The binder covers a largely helical surface of its target, a helix-turn-helix domain-containing protein from an unclassified Mesorhizobium. This surface offers a hydrophobic patch, several acidic side chains and an arginine-rich stretch. The binder is a nanobody, whose variable loops are CDR1, CDR2 and CDR3.

Target sequence: MEKAFGRFVRERREARRLNRAQMGTMVGLHETIFARYERAFSKLHATRLVHVCEILDCSPIEMIHFAAPHFFGQNRQEADDKLKLILRVLDMPASSASGLLNLVEGLAGANAGDDPGDR

Starting binder: EVQLVESGGGLVQPGGSLRLSCAASGRTSSTTVMGWYRQAPGKGRELVAGILVRSDHTGYADSVKGRFTISRDNAKNTLYLQMNSLRPEDTAVYYCAFRIREGYYGPDGSKDYWGQGTLVTVSS

Predicted starting complex, target first:
């Protein structure tokens, strides 16, 4: 788990052309301590997780998907598809998200949701 | 299309103070990170201080902690750097930089914008 988190952070940092000194400055760590997080020698504290994701302009959900895709589906394609849907929902305007929620609750079947027309 | 313009640099004696400003214009509503960098003659560019916009968290390089304060005015779309107790080693060109989210989540969804820089000289 921690190795996957460290690898995710390193890969996203490199993709954004950020060095470890820049990351350390932003999260309040010396760069050598930050390097240990990337190598999975240290656990990421919850507040640092939020700050790291914000620096990298990614959602913490992406990190969990990278490290534990089985929470998102039974196979890789399903897990990837569900992540893409989640990220699209996060980008939606509020009115579109409300409409989609009503539609999705109507499809769930097991729990009667609001009528889609209520919105 | 985003433009950043720094101001407030100049010559100051050791122990003095300066306040840098970075006025941003254009489509800045999706700014995620704001920062001040500096580059001394013959050295690489160094991140001095930054703000994570969503959390309002600030970070500082060890060399400036306790002396420099980064802040912003959301209404004026302006980033500030208050520099106190200035030292000769703070002499550099100071740049502001904004990271702005312009697309879908991922490495291609954000773009970095830079100002042209403002010179700070600390000398007796």
């Amino acid at each position: 788990m921690e190795k996957a988190f460290g690898r995710f952070v390193r890969e996203r940092r490199e993709a954004r052309r950020l060095n470890r000194a820049q990351m350390g400055t932003m999260v309040g760590l010396h760069e050598t301590i930050f390097a240990r997080y990337e190598r999975a020698f240290s656990k990421l504290h919850a507040t640092r997780l939020v700050h790291v994701c914000e620096i990298l302009d990614c959602s913490p959900i992406e990190m969990i998907h990278f490290a534990a895709p089985h929470f998102f589906g039974q196979n890789r394609q399903e897990a990837d598809d569900k992540l893409k849907l989640i990220l699209r929902v996060l980008d939606m305007p509020a009115s579109s998200a409300s409409g989609l929620l009503n539609l999705v609750e109507g499809l769930a079947g097991a729990n009667a949701g609001d009528d889609p027309g209520d919105r | 299309e985003v433009q950043l313009v720094e101001s407030g640099g100049g010559l100051v004696q050791p122990g003095g103070s300066l306040r840098l400003s970075c006025a941003a214009s254009g489509r800045t509503s999706s700014t995620t990170v704001m920062g001040w960098y500096r580059q001394a003659p013959g050295k690489g560019r160094e991140l001095v201080a930054g703000i994570l916009v969503r959390s309002d968290h600030t970070g500082y390089a060890d060399s400036v902690k306790g002396r420099f304060t980064i802040s912003r005015d959301n209404a004026k779309n302006t980033l500030y750097l208050q520099m106190n107790s200035l030292r000769p080693e703070d002499t550099a060109v100071y740049y502001c930089a904004f990271r702005i989210r312009e697309g879908y989540y991922g490495p291609d969804g954000s773009k970095d914008y830079w100002g042209q820089g403002t010179l700070v000289t600390v000398s007796s």

Residues are numbered sequentially along each chain, not by an antibody scheme. All structures and outcomes here are model predictions, untested by experiment.

At the start, the binder's framework and CDR2 lie against target Gln22, Thr25, Met26, Glu54 and Ile55, while CDR3 reaches Ala15, Asp57, Leu87 and Asp91. Each design is made from, and compared with, the best so far, called the reference.

## Design 1: positions 101 and 110

After swapping arginine 101 to tyrosine and serine 110 to asparagine, the binder is predicted to hold the target more loosely than the reference does. Binder Arg101 forms salt bridges with target Asp57 and Asp91, and binder Ser110 hydrogen-bonds to Asp57. The variant has no reliable pose. Losing a positive charge beside acidic residues is a plausible cause, but the swaps cannot be separated.

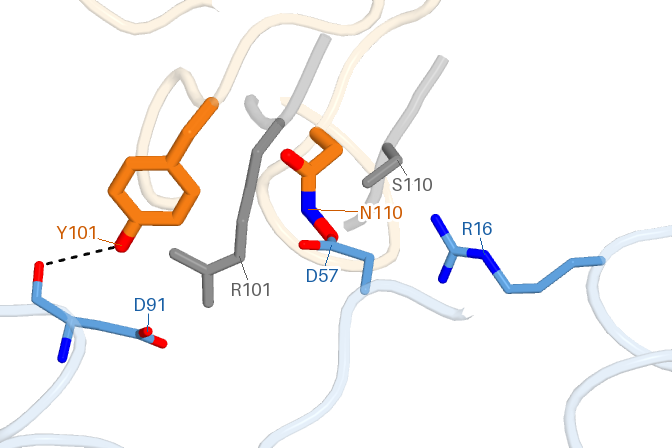
Arginine 101 to tyrosine and serine 110 to asparagine near target Arg16, Asp57 and Asp91, with old side chains gray, new ones orange and target residues blue. These views use one predicted model apiece and draw its polar contacts as dashes; the text counts only contacts that most of the models share.

## Design 2: positions 110 and 112

If we swap serine 110 to threonine and aspartate 112 to tyrosine, predicted binding is better. Binder Thr110 keeps a hydroxyl and adds a methyl group; it now rests against target Asp57 and hydrogen-bonds to target Arg16 instead. Binder Tyr112 grazes target Leu18, where the aspartate had no steady contact. Either may help, and both enter the new reference.

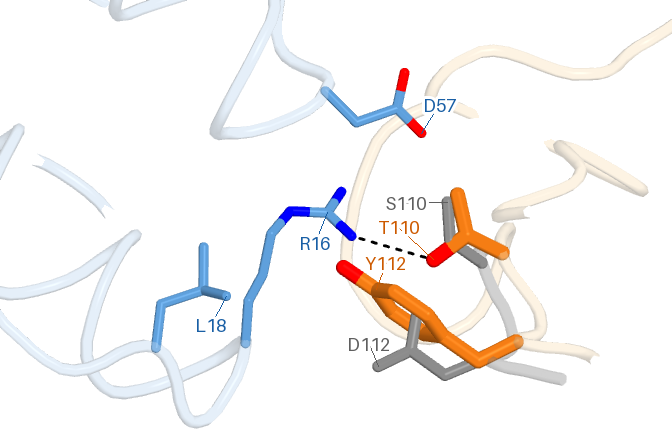
Serine 110 to threonine and aspartate 112 to tyrosine, with target Arg16, Leu18 and Asp57.

## Design 3: positions 54 and 55

The complex bearing arginine 54 to threonine and serine 55 to threonine is likely far looser than the reference. Both original residues hydrogen-bond through their backbones to target Glu54, and Ser55 also uses its hydroxyl. Threonine branches close to the backbone and might distort this turn, but no dependable pose emerges to check that.

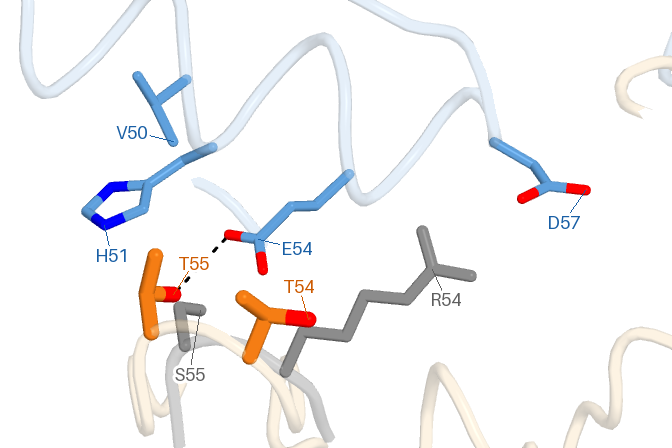
Arginine 54 and serine 55 to threonine, with target His51, Glu54 and Asp57.

## Design 4: positions 101 and 104

The thing to know about arginine 101 to glutamate with tyrosine 104 to arginine is that the pair weakens the predicted interaction. Binder Glu101 brings a negative charge close to target Asp57, where arginine used to lie. Binder Arg104 only brushes target Asp91, whereas the tyrosine packed against both Arg88 and Asp91. Repulsion and lost packing may each contribute.

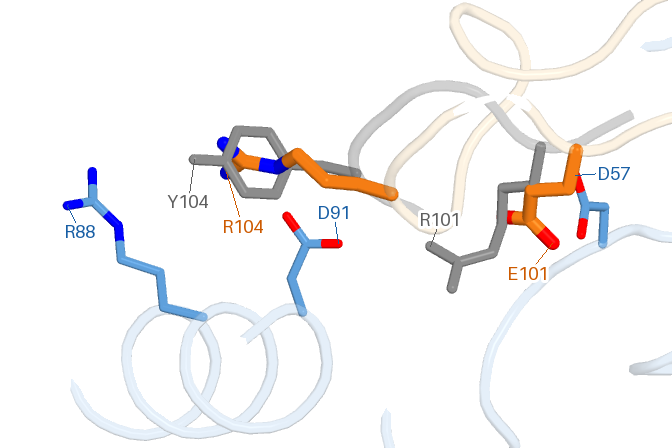
Arginine 101 to glutamate and tyrosine 104 to arginine, with target Asp57, Arg88 and Asp91.

## Design 5: position 107

After swapping proline 107 to alanine, the binder is expected to hold on about as tightly as the reference. The proline's contact with target Ala15 disappears, and alanine finds no steady partner. Target Arg16 loses its hydrogen bond with binder Thr110, but also its like-charge encounter with binder Arg99. These effects may cancel. The reference stays.

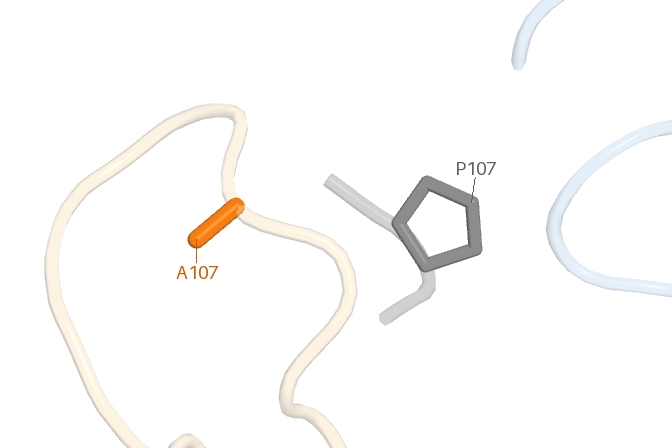
Proline 107 to alanine, with the old binder laid onto the new pose and no target residue near enough to draw.

## Design 6: positions 99 and 105

If we swap arginine 99 to tyrosine and tyrosine 105 to arginine, binding is likely to be poorer. Binder Arg99, although near the positive target Arg16, hydrogen-bonds to the backbone of target Glu54 and Ile55. Binder Tyr105 leans on target Leu87. The variant's pose is uncertain; tyrosine may be unable to supply those bonds, or arginine may suit the leucine poorly.

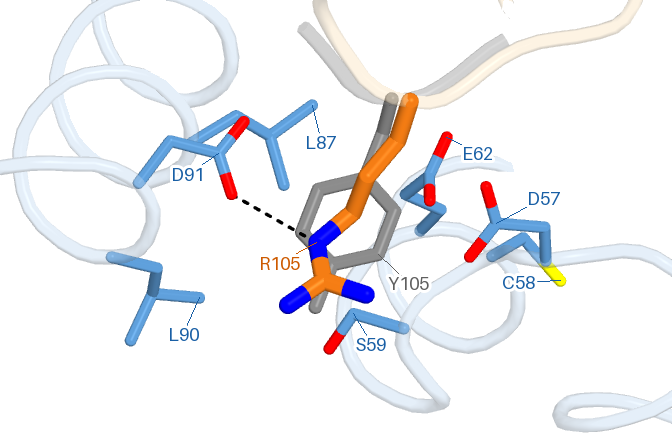
Tyrosine 105 to arginine, with target Asp57, Leu87 and Asp91.

## Design 7: position 105

The complex bearing tyrosine 105 to threonine is likely no different in strength from the reference. Binder Thr105 still meets target Leu87, adds Arg88 and hydrogen-bonds to Asp91. Elsewhere, binder Arg99 gains a salt bridge with target Asp57, while binder Thr110 loses its bond to target Arg16. A small polar residue apparently serves here as well as a ring, but the reference keeps tyrosine.

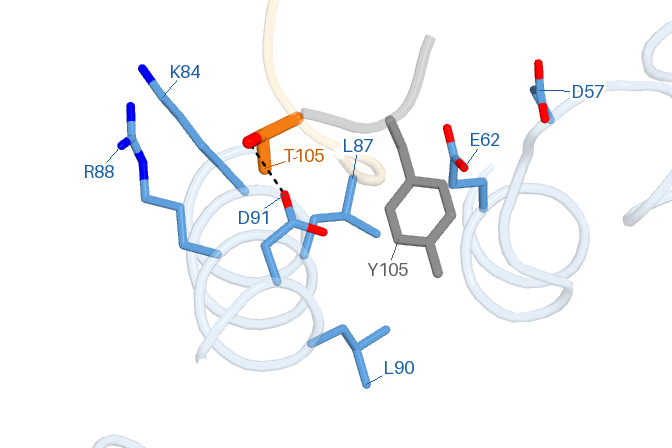
Tyrosine 105 to threonine, with target Leu87, Arg88 and Asp91.

## Design 8: positions 54 and 59

Swapping arginine 54 to tyrosine and glycine 59 to histidine greatly weakens the predicted interaction, and the binder cannot be placed with confidence. In the reference, binder Arg54 bonds to target Glu54 through its backbone, and binder Gly59 skims target Thr25 and Met26. A histidine ring may not fit in that space, although the tyrosine could also be responsible.

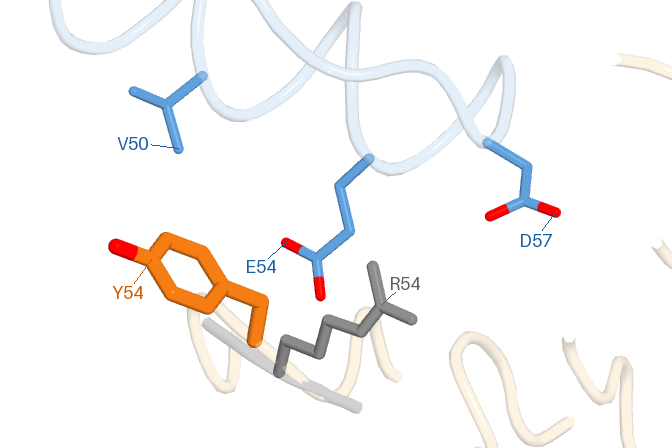
Arginine 54 to tyrosine, with target Val50, Glu54 and Asp57.

## Design 9: positions 54 and 106

After swapping arginine 54 to phenylalanine and glycine 106 to aspartate, the modelled hold is about as tight as before, so the reference stands. Binder Phe54 loses the backbone bond to target Glu54 and merely brushes it. Position 106 trades a glancing contact with target Arg16 for one with Asp91, and binder Tyr104 gains packing on target Cys58, Ser59 and Leu90. A ring can evidently be tolerated at 54, which casts suspicion on His59 in the previous design.

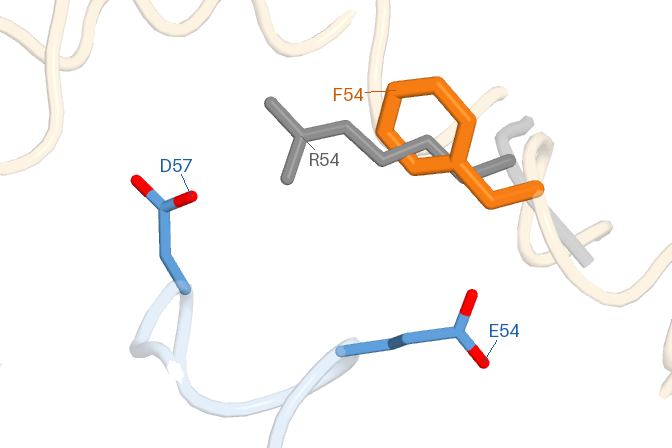
Arginine 54 to phenylalanine, with target Glu54 and Asp57.

## Design 10: positions 52 and 99

If we swap leucine 52 to arginine and arginine 99 to tyrosine, binding is likely to be much poorer. Binder Leu52 sits against target Met26, His51, Glu54 and Ile55, a partly hydrophobic site where burying a charge would be costly. No trustworthy pose results. Tyr99 also appeared in design 6, so either swap may be to blame.

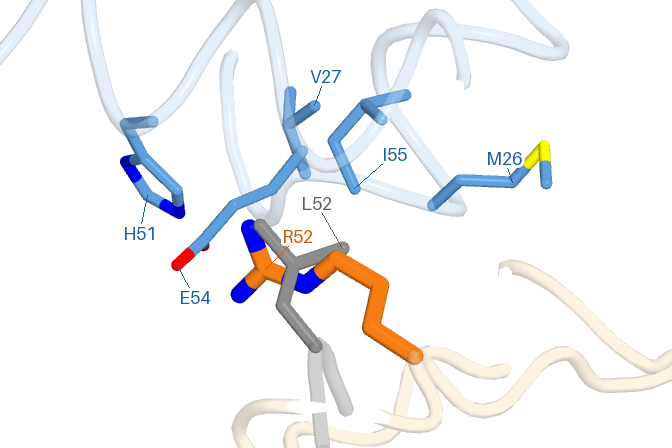
Leucine 52 to arginine, with target Met26, His51, Glu54 and Ile55.

## Design 11: positions 52 and 104

The complex bearing leucine 52 to valine and tyrosine 104 to glutamine is likely tighter than the reference. Binder Val52 retains only target Glu54 and Ile55, and binder Gln104 gives up the ring's packing for light touches on target Asp57 and Asp91. CDR2 also loses its backbone bonds to Glu54.

These losses do not explain the gain, which may come from the binder settling differently. Its Thr32 now packs against target Asp57, and its Tyr112 lies on target Arg17 and bonds to the backbone of Arg16. Both swaps are carried forward.

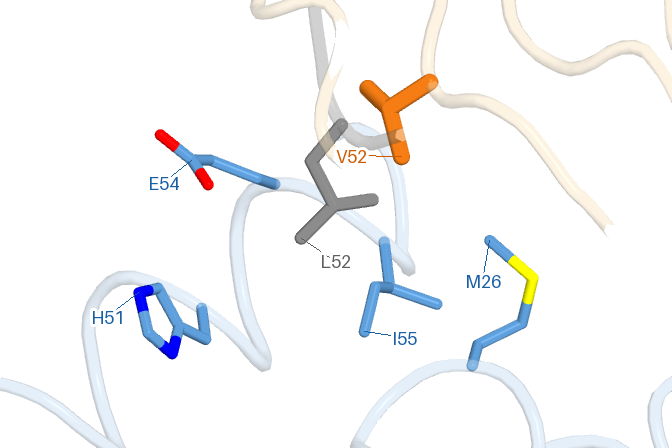
Leucine 52 to valine, with target Met26, His51, Glu54 and Ile55.

## Design 12: positions 33 and 108

The pair valine 33 to leucine and aspartate 108 to tyrosine strengthens the predicted interaction. The longer binder Leu33 presses on target Met26, which valine hardly reached, a good hydrophobic match. Binder Tyr108 has no steady contact, where aspartate grazed target Arg16. Binder Thr110 gains a backbone bond to target Arg17, and binder Tyr105 packs against target Asp91. The credit cannot be divided, and this design becomes the reference.

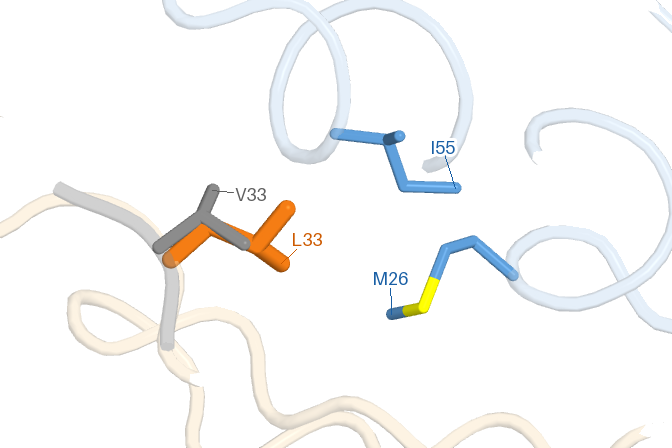
Valine 33 to leucine, with target Met26 and Ile55.

## Design 13: positions 32 and 59

After swapping threonine 32 to valine and glycine 59 to asparagine, the binder is predicted to hold on far more loosely. Valine removes a hydroxyl from the residue resting on target Asp57, while asparagine adds bulk beside target Thr25 and Met26. Without a credible pose, either remains a possible cause.

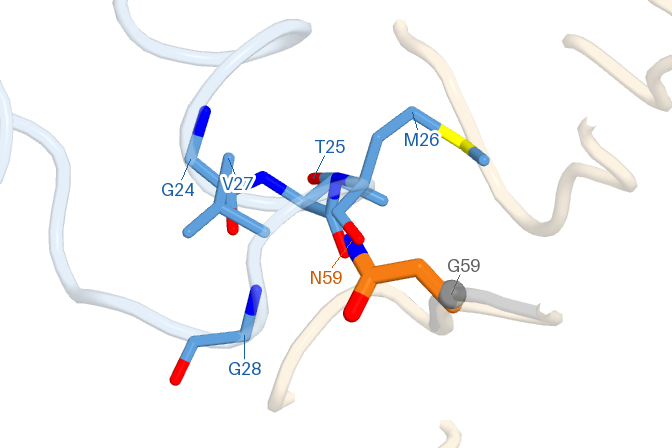
Glycine 59 to asparagine, laid onto the earlier pose, with target Thr25, Met26 and Gly28.

## Design 14: positions 59 and 101

If we swap glycine 59 to aspartate and arginine 101 to histidine, binding is likely to be much poorer. The model finds no convincing pose. Histidine, shorter and mostly neutral, is unlikely to preserve the salt bridge to target Asp57, and aspartate may crowd target Thr25 and Met26.

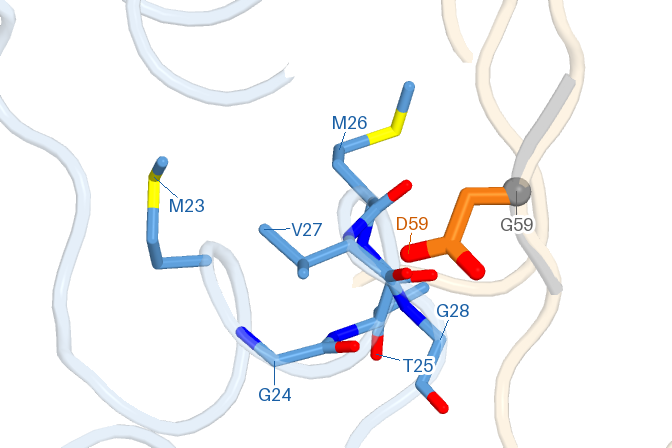
Glycine 59 to aspartate, laid onto the earlier pose, with target Thr25, Met26 and Val27.

## Design 15: position 107

The complex bearing proline 107 to alanine is likely tighter than the current reference. Binder Ala107 gives up the proline's packing on target Arg12 but keeps the backbone bond to Arg16. Binder Gln104 now packs against and hydrogen-bonds to target Arg88, and binder Tyr105 reaches target Ser59. Removing the rigid ring may let the loop adjust. The same swap made no clear difference in design 5, so its value seems to depend on the surrounding sequence. It joins the reference.

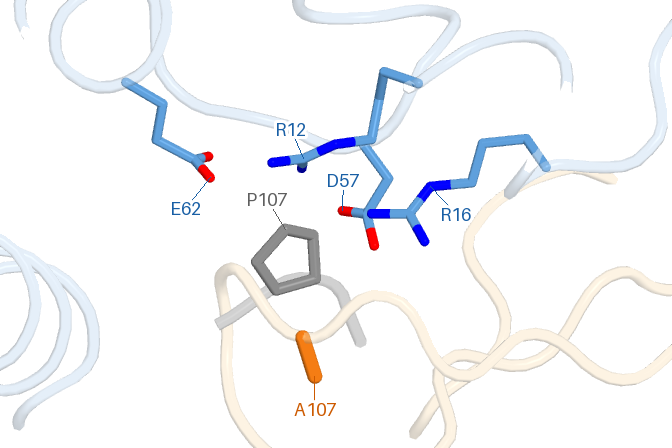
Proline 107 to alanine, with target Arg12, Arg16 and Asp57.

## Design 16: position 59

The thing to know about glycine 59 to aspartate alone is that it greatly weakens the predicted interaction. The light contact with target Thr25 and Met26 gives way to an unresolved pose. This swap is thus sufficient by itself. Together with the histidine and asparagine variants, it suggests that the position lacks room for such side chains, or needs glycine's flexibility.

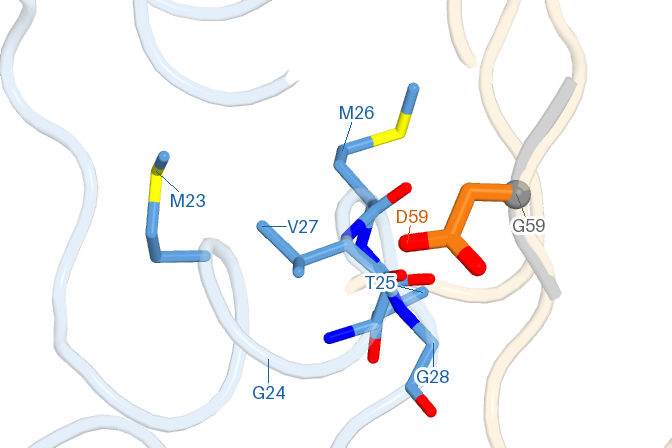
Glycine 59 to aspartate, laid onto the earlier pose, with target Gly24, Thr25 and Met26.

## Design 17: positions 51 and 112

After swapping isoleucine 51 to leucine and tyrosine 112 to proline, the binder is expected to hold on far more loosely. Binder position 51 grazes target Met26 either way. Binder Pro112 loses the tyrosine's bond to the backbone of target Arg16 and most of its contact with Arg17. Binder Ser55, Tyr60 and Arg99 also lose their bonds to target Glu54, Thr25 and Ile55, respectively. Proline is the likelier culprit, though it is not tested alone.

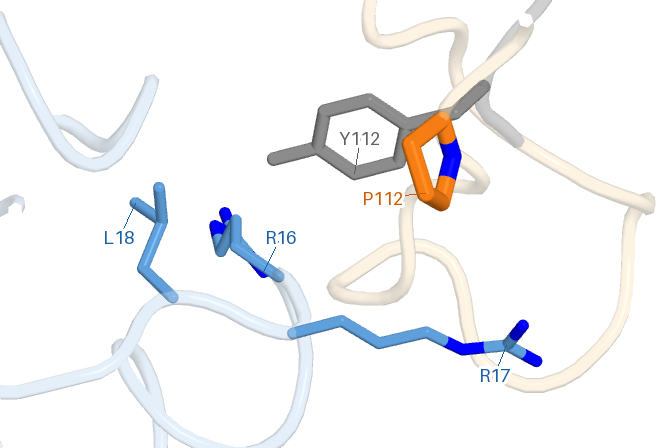
Tyrosine 112 to proline, with target Arg16, Arg17 and Leu18.

## What this target wants

The best design is design 15, predicted to bind far better than the start, with a confidently modelled interface. It carries Leu33, Val52, Gln104, Ala107, Tyr108, Thr110 and Tyr112.

Final binder: EVQLVESGGGLVQPGGSLRLSCAASGRTSSTTLMGWYRQAPGKGRELVAGIVVRSDHTGYADSVKGRFTISRDNAKNTLYLQMNSLRPEDTAVYYCAFRIREGQYGAYGTKYYWGQGTLVTVSS

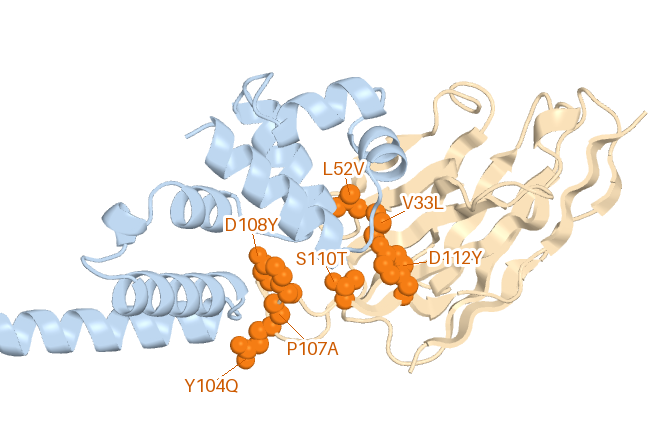
The final complex, with the target pale blue, the binder pale orange and changed side chains as orange spheres.

The predictions favor hydrophobic side chains at binder positions 33, 47 and 52, covering target Met26 and Ile55. Around them, binder Ser55 bonds to target Glu54, and binder His57 and Tyr60 to the backbone of Met26 and Thr25. They also favor arginine at binder 99 and 101, for the backbone of target Ile55 and the charge of Asp57.

The target's Arg12 to Arg17 stretch is best met by uncharged packing and hydrogen bonding, supplied by binder Ala107, Tyr108, Thr110 and Tyr112. Binder Gln104 and Tyr105 cover target Leu87 to Asp91, though threonine also served at 105 in an earlier design.

Above all, the predictions favor keeping glycine at binder 59. On the weaker evidence of paired swaps, they also argue against a charge at 52, proline at 112, threonines at both 54 and 55, and replacing the arginines at 99 and 101.